A tyrosine, with its broad aromatic ring and hydrogen-bonding tip, sits on a helix of the KTSC domain protein from Leptospira, among a mix of greasy and acidic neighbors. This protein was the target for a 71-residue helical minibinder. Nobody measured binding here: every structure and outcome was computed.

The target sequence: MLIKTEFSAVDRTLERHFVTSPLIKAIGYDTETRTLEIEFHTDEILTYREISFDVYVTFMAAPSKAEFWQLYIK

The starting binder: SNESEEEIVREIVEEAYKEFGGQIEKSTAKIIERVIARQIKQKGGFTVEEIREIVYKVFEVVVEFLKKKQQ

This is the structural model for those sequences.
């Protein structure tokens, strides 16, 4: 069966997921490129390469996203 | 197929949660389950053995991170 088309109509970039943080609005990760995207409430988006999947999951599970970012990613 | 992968991740996460015996809160294990299931669904093609390796490695890393944060 052929694709219904569209779709790349679906988001073809990293899917980012909203988080609860005074600084960070959303976080996304691409397993194939090992790329992490962080969207801030200022609408700035920073991209970090060579981030392992383990680090990404730990980031998502961290009690403070802002603290984790400052200590381990920035 | 999708349902099967999500069920496999859930079962393995539950298994790992028991094995790590109180080192991870249930809420944290649920976050791990959700994040891993999402990524496996997005890429697809993982075997049960690969999923197990991913889940246990993630649990190890998360536990070590939480220990270091407490010092």
């Amino acid at each position: 069966m052929l694709i219904k088309t569209e779709f790349s109509a679906v988001d073809r970039t990293l899917e980012r997921h909203f988080v609860t943080s005074p600084l960070i609005k959303a976080i996304g990760y691409d397993t194939e490129t090992r790329t992490l995207e962080i969207e801030f409430h200022t609408d700035e988006i920073l991209t970090y390469r060579e981030i392992s999947f383990d680090v990404y999951v730990t980031f998502m599970a961290a009690p403070s996203k802002a603290e984790f970012w400052q200590l381990y990613i920035k | 197929s999708n349902e099967s992968e999500e069920e496999i991740v859930r079962e393995i996460v539950e298994e790992a949660y028991k094995e790590f015996g109180g080192q991870i809160e249930k809420s944290t294990a649920k976050i791990i389950e959700r994040v891993i299931a999402r990524q496996i669904k997005q890429k697809g093609g993982f075997t049960v053995e690969e999923i197990r390796e991913i889940v246990y490695k993630v649990f190890e890393v998360v536990v070590e991170f939480l220990k270091k944060k407490q010092q």

Each variant was built on the best design so far, the baseline, and compared with it. The starting binder had no reliable placement on the target.

Valine in place of the binder's Ile31, with lysine in place of Val58, was flagged for a predicted loss of affinity. These positions lie on helices 2 and 3, respectively. Neither design docked convincingly, so contacts could not explain the drop.

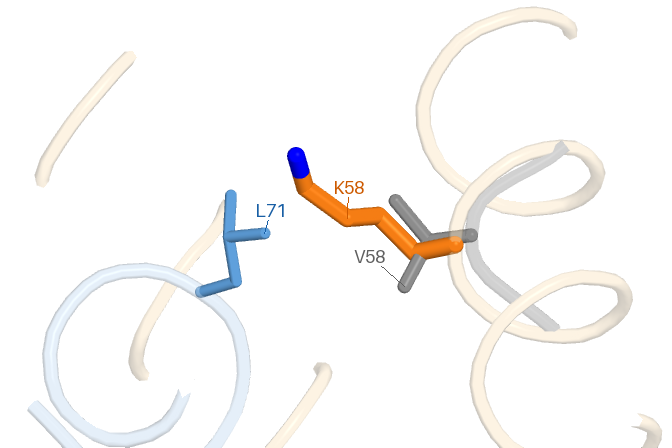
Lysine in place of Val58 near target Leu71, with the old binder laid onto the new pose; old side chains are gray, new ones orange and target residues blue. Only one of the repeated predictions is pictured each time, with dashes for its possible hydrogen bonds; the text counts only contacts that most of the models share.

The variant with proline in place of Val35 and tyrosine in place of Lys57 was predicted to bind about as tightly as the baseline. A pose did emerge, with the proline against the target's Tyr56 and Val57 and the new tyrosine against its Asp54, but the substitutions were not kept.

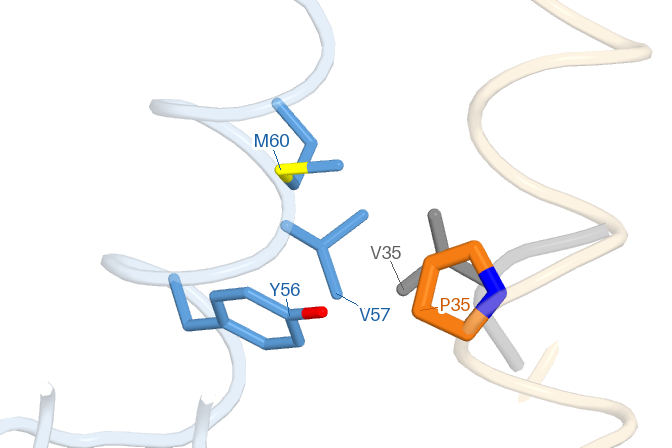
Proline in place of Val35, with target Tyr56, Val57 and Met60.

With proline in place of Arg38 and histidine in place of Lys43, the binder's hold was expected to loosen. The model again found no dependable pose. Proline may have disrupted helix 2, which carries both positions, though its effect was not isolated.

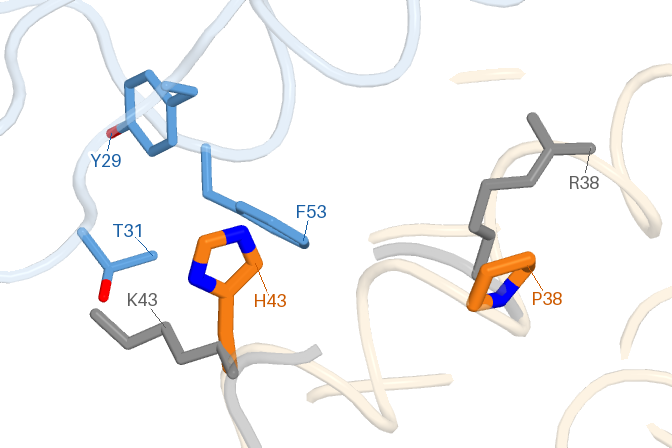
Proline in place of Arg38 and histidine in place of Lys43 near target Tyr29, Thr31 and Phe53, with the old binder laid onto the new pose.

Relative to the baseline, glutamate in place of Gln39 plus methionine in place of Lys69 was predicted to bind better. The binder now had a defined pose. Its Glu39 lay against the target's Phe53 and Tyr56, while Met69, on helix 3, grazed the target's Ser64 and Glu67. Neither substitution could claim the gain alone, and both entered the baseline.

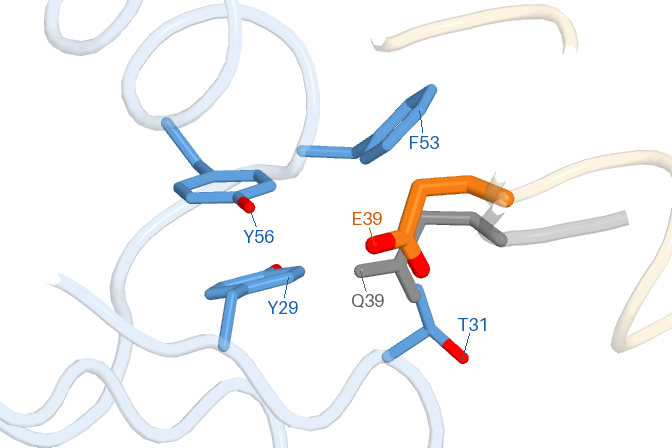
Glutamate in place of Gln39, with target Tyr29, Thr31, Phe53 and Tyr56.

The binder with tryptophan in place of Arg38 and aspartate in place of Glu39 was expected to bind far less avidly. Arg38 had rested against the target's His17 and hydrogen-bonded to its Tyr56, which Glu39 also touched. The variant lost its pose, perhaps because a rigid ring and a shorter acid could not reproduce that reach.

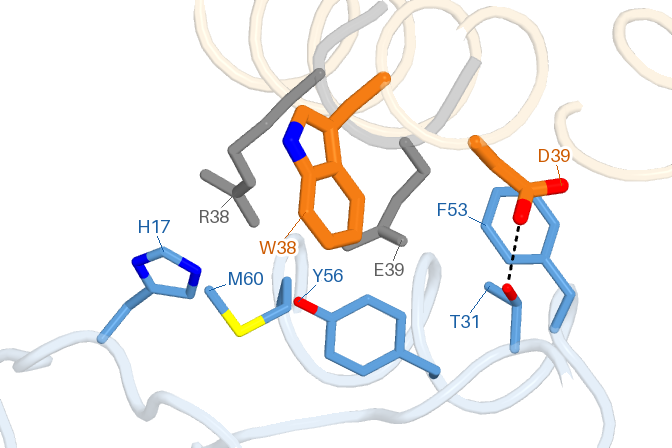
Tryptophan in place of Arg38 and aspartate in place of Glu39, with target His17, Phe53 and Tyr56.

Introduced alone, phenylalanine in place of Ile32 compromised the predicted affinity. The isoleucine, on helix 2, had met the target's Ala61, and without it the docking became uncertain. The ring may have been the wrong size or shape for so close an approach.

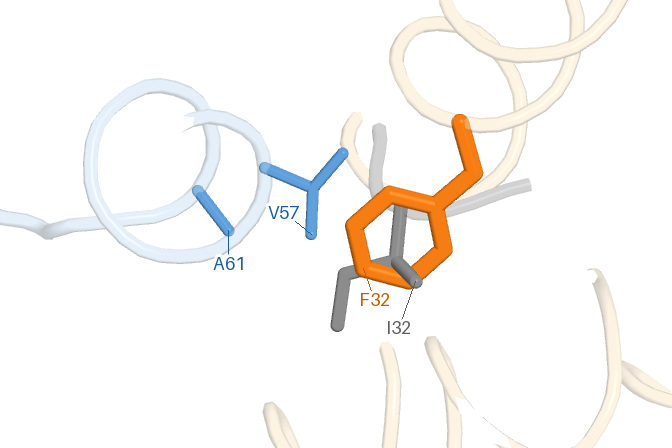
Phenylalanine in place of Ile32, with target Val57 and Ala61.

Aspartate in place of Val35, with arginine in place of Lys57, was flagged for a large predicted loss. The valine had nestled among the target's Tyr56, Val57 and Met60, and the lysine had formed a salt bridge with its Asp54. No reliable pose survived. Arginine keeps the positive charge, so an acid in that greasy patch seemed the likelier culprit.

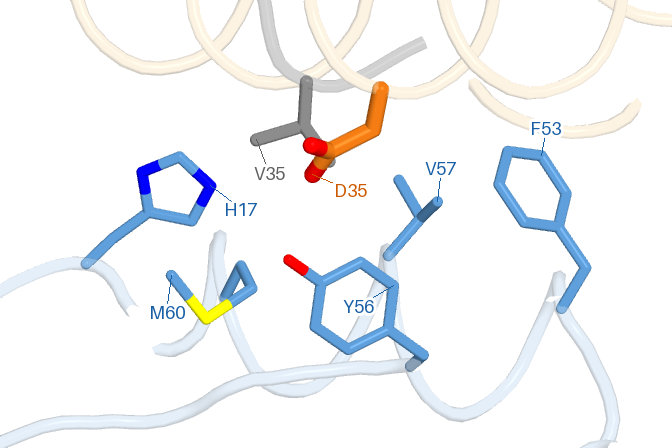
Aspartate in place of Val35, with target Tyr56, Val57 and Met60.

The variant with phenylalanine in place of Thr28 and arginine in place of Glu39 was predicted to bind far less tightly. Thr28, on helix 2, had only brushed the target's Ala61, while Glu39 had met its Phe53 and Tyr56. Added bulk, reversed charge or both could have left the binder without a settled position.

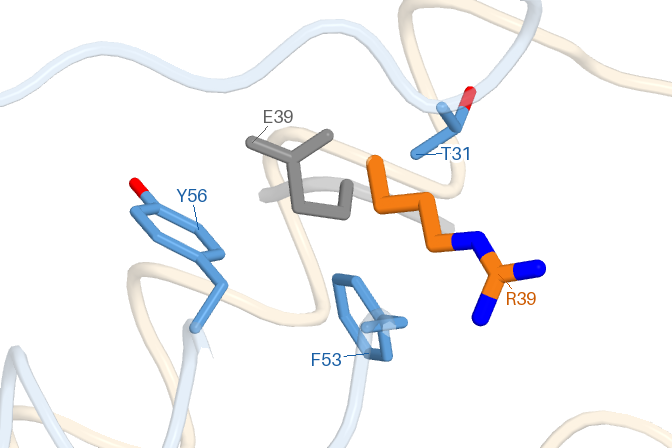
Arginine in place of Glu39, with target Thr31, Phe53 and Tyr56.

With leucine in place of Val61, the binder's hold was expected to tighten greatly. From helix 3, valine had reached only the target's Thr58, whereas leucine reached its Asp54 too. The longer hydrophobic side chain probably filled space that valine left empty. Leu61 joined the baseline.

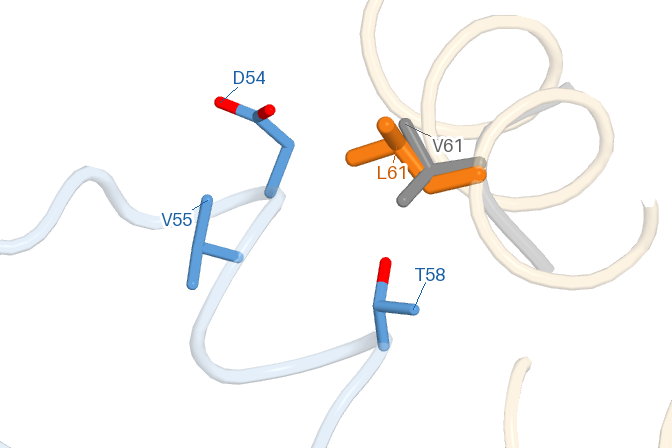
Leucine in place of Val61, with target Asp54, Val55 and Thr58.

Relative to that baseline, valine in place of Tyr17 plus glutamate in place of Phe65 was predicted to bind far worse. Tyr17, on helix 1, had made no consistent target contact. Phe65, on helix 3, had been surrounded by the target's Ala62, Pro63, Glu67, Phe68, Leu71 and Tyr72. A charge in this largely hydrophobic pocket plausibly cost the binder its pose, though losing Tyr17 might also have unsettled its fold.

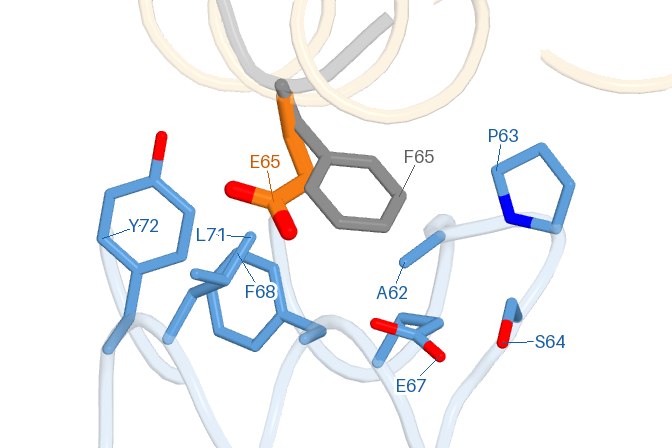
Glutamate in place of Phe65 among target Pro63, Phe68, Leu71 and Tyr72, with the variant laid onto the earlier pose.

The binder with alanine in place of Val58 and histidine in place of Val62 was expected to bind more avidly. Val58 had touched the target's Asp54 and Val57; alanine kept the latter contact and made a backbone hydrogen bond to its Thr58. His62, like the valine before it, skimmed the target's Thr58 and Ala61, and now its Pro63 too.

Elsewhere, the binder's Ile32, Gln42 and Phe46 gained contacts with the target's Val57, Glu15 and Thr31, respectively, while its Leu61 left target Asp54 and its Leu66 left target Pro63. The smaller alanine may have let the helices reseat, though the substitutions were not separated. Both were carried forward.

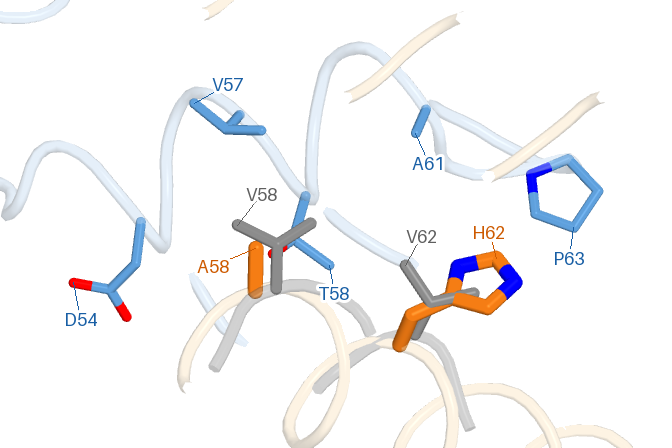
Alanine in place of Val58 and histidine in place of Val62, with target Val57, Thr58, Ala61 and Pro63.

Introduced together, leucine in place of Ile32 and lysine in place of Ile36 severely compromised the predicted affinity. Both isoleucines had covered the target's Val57, and Ile32 had also met its Ala61. The pose fell away, suggesting that this patch resisted a charge, a change of shape or both.

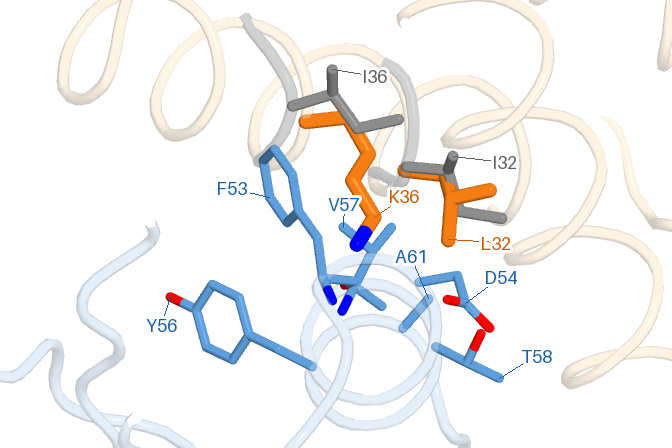
Leucine in place of Ile32 and lysine in place of Ile36 near target Val57 and Ala61, with the variant laid onto the earlier pose.

Isoleucine in place of Leu61 was flagged as making little predicted difference. In this baseline, leucine touched the target's Val55, Thr58, Phe68 and Tyr72, and isoleucine did the same. Hydrophobic volume apparently mattered more than branching here. Leucine stayed.

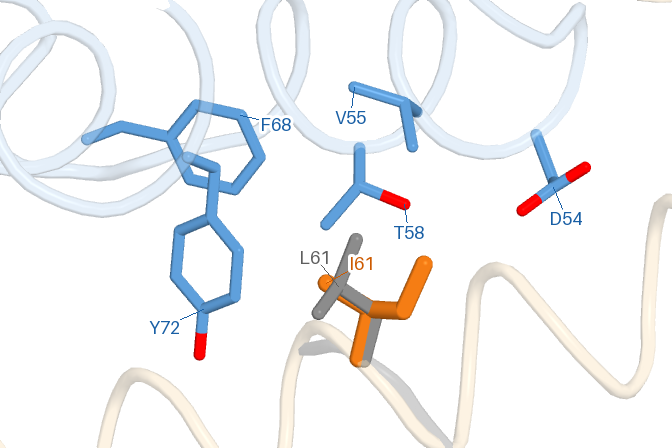
Isoleucine in place of Leu61, with target Val55, Thr58, Phe68 and Tyr72.

The variant with tryptophan in place of Val35 and threonine in place of Leu61 was predicted to bind less tightly. Tryptophan traded the target's Tyr56 for its His17, and the smaller, polar threonine no longer reached its Val55. The binder's Glu39 gained target Thr31, but both Glu39 and Arg38 lost their hydrogen bonds to target Tyr56, and Ile32 slipped off target Val57. The bulky ring may have pushed helix 2 out of position.

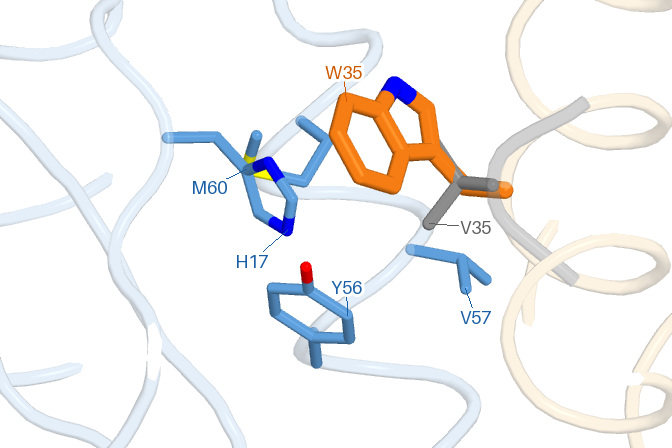
Tryptophan in place of Val35, with target His17, Tyr56, Val57 and Met60.

With alanines in place of Ile31 and Lys43, the binder's hold was expected to stay about the same. Ala31 still met the target's Ala61, while Ala43 gave up lysine's contact with target Glu32 and just grazed target Thr31. Both original side chains seemed peripheral, and the baseline stood.

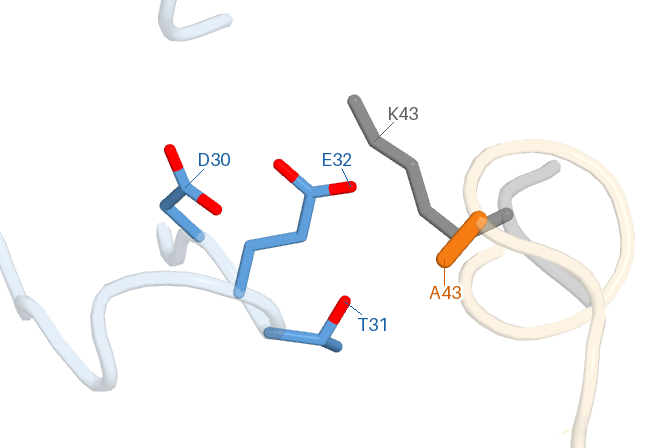
Alanine in place of Lys43, with target Asp30, Thr31 and Glu32.

Relative to the baseline, phenylalanine in place of Ile31 plus valine in place of Ile54 was predicted to bind about equally well. The ring reached the target's Met60 as well as Ala61, and the valine, on helix 3, kept contact with its Phe53 and Asp54. The binder's Ala58 and Leu66 also picked up target Asp54 and Pro63, respectively. The extra contacts brought no clear benefit, and neither substitution was kept.

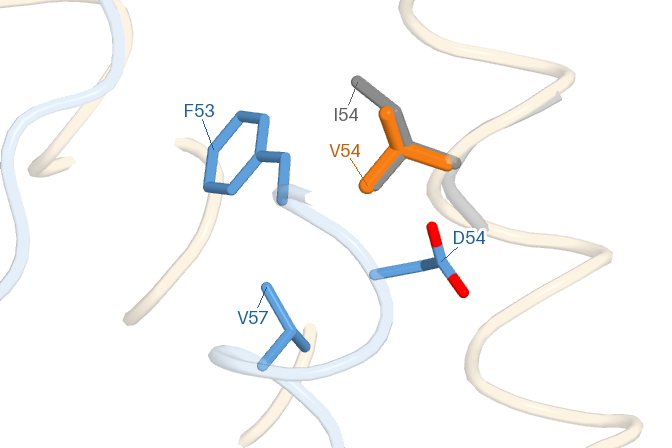
Valine in place of Ile54, with target Phe53, Asp54 and Val57.

The best design overall therefore carried Glu39, Ala58, Leu61, His62 and Met69. It had a confidently modelled interface and was predicted to bind far better than the starting binder.

Its sequence: SNESEEEIVREIVEEAYKEFGGQIEKSTAKIIERVIAREIKQKGGFTVEEIREIVYKAFELHVEFLKKMQQ

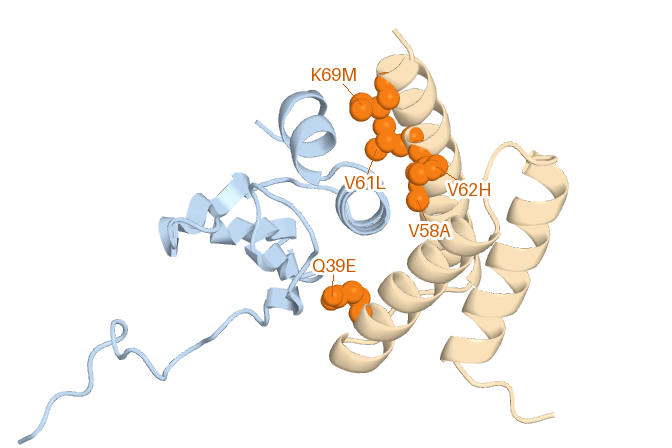
The final complex, with the target pale blue, the binder pale orange and side chains that differ from the start as orange spheres.

The predictions favored two helices laid against the target's helical face. On binder helix 2, that meant aliphatic Ile32, Val35 and Ile36 over the target's patch of Tyr56, Val57, Met60 and Ala61, with long, polar Arg38 and Glu39 hydrogen-bonding to that tyrosine. On helix 3, it meant leucine or isoleucine at 61 and phenylalanine at 65, both reaching target Phe68 and Tyr72, along with a small residue at 58, at least when paired with His62. Binder positions 31, 43 and 54 tolerated the replacements tried.

The predictions disfavored an aromatic ring at binder position 32 and the shorter valine at 61. With less certainty, since these substitutions came in pairs, they also argued against charges at 35, 36 or 65, tryptophan at 35, and giving up the arginine and glutamate that met the target's Tyr56.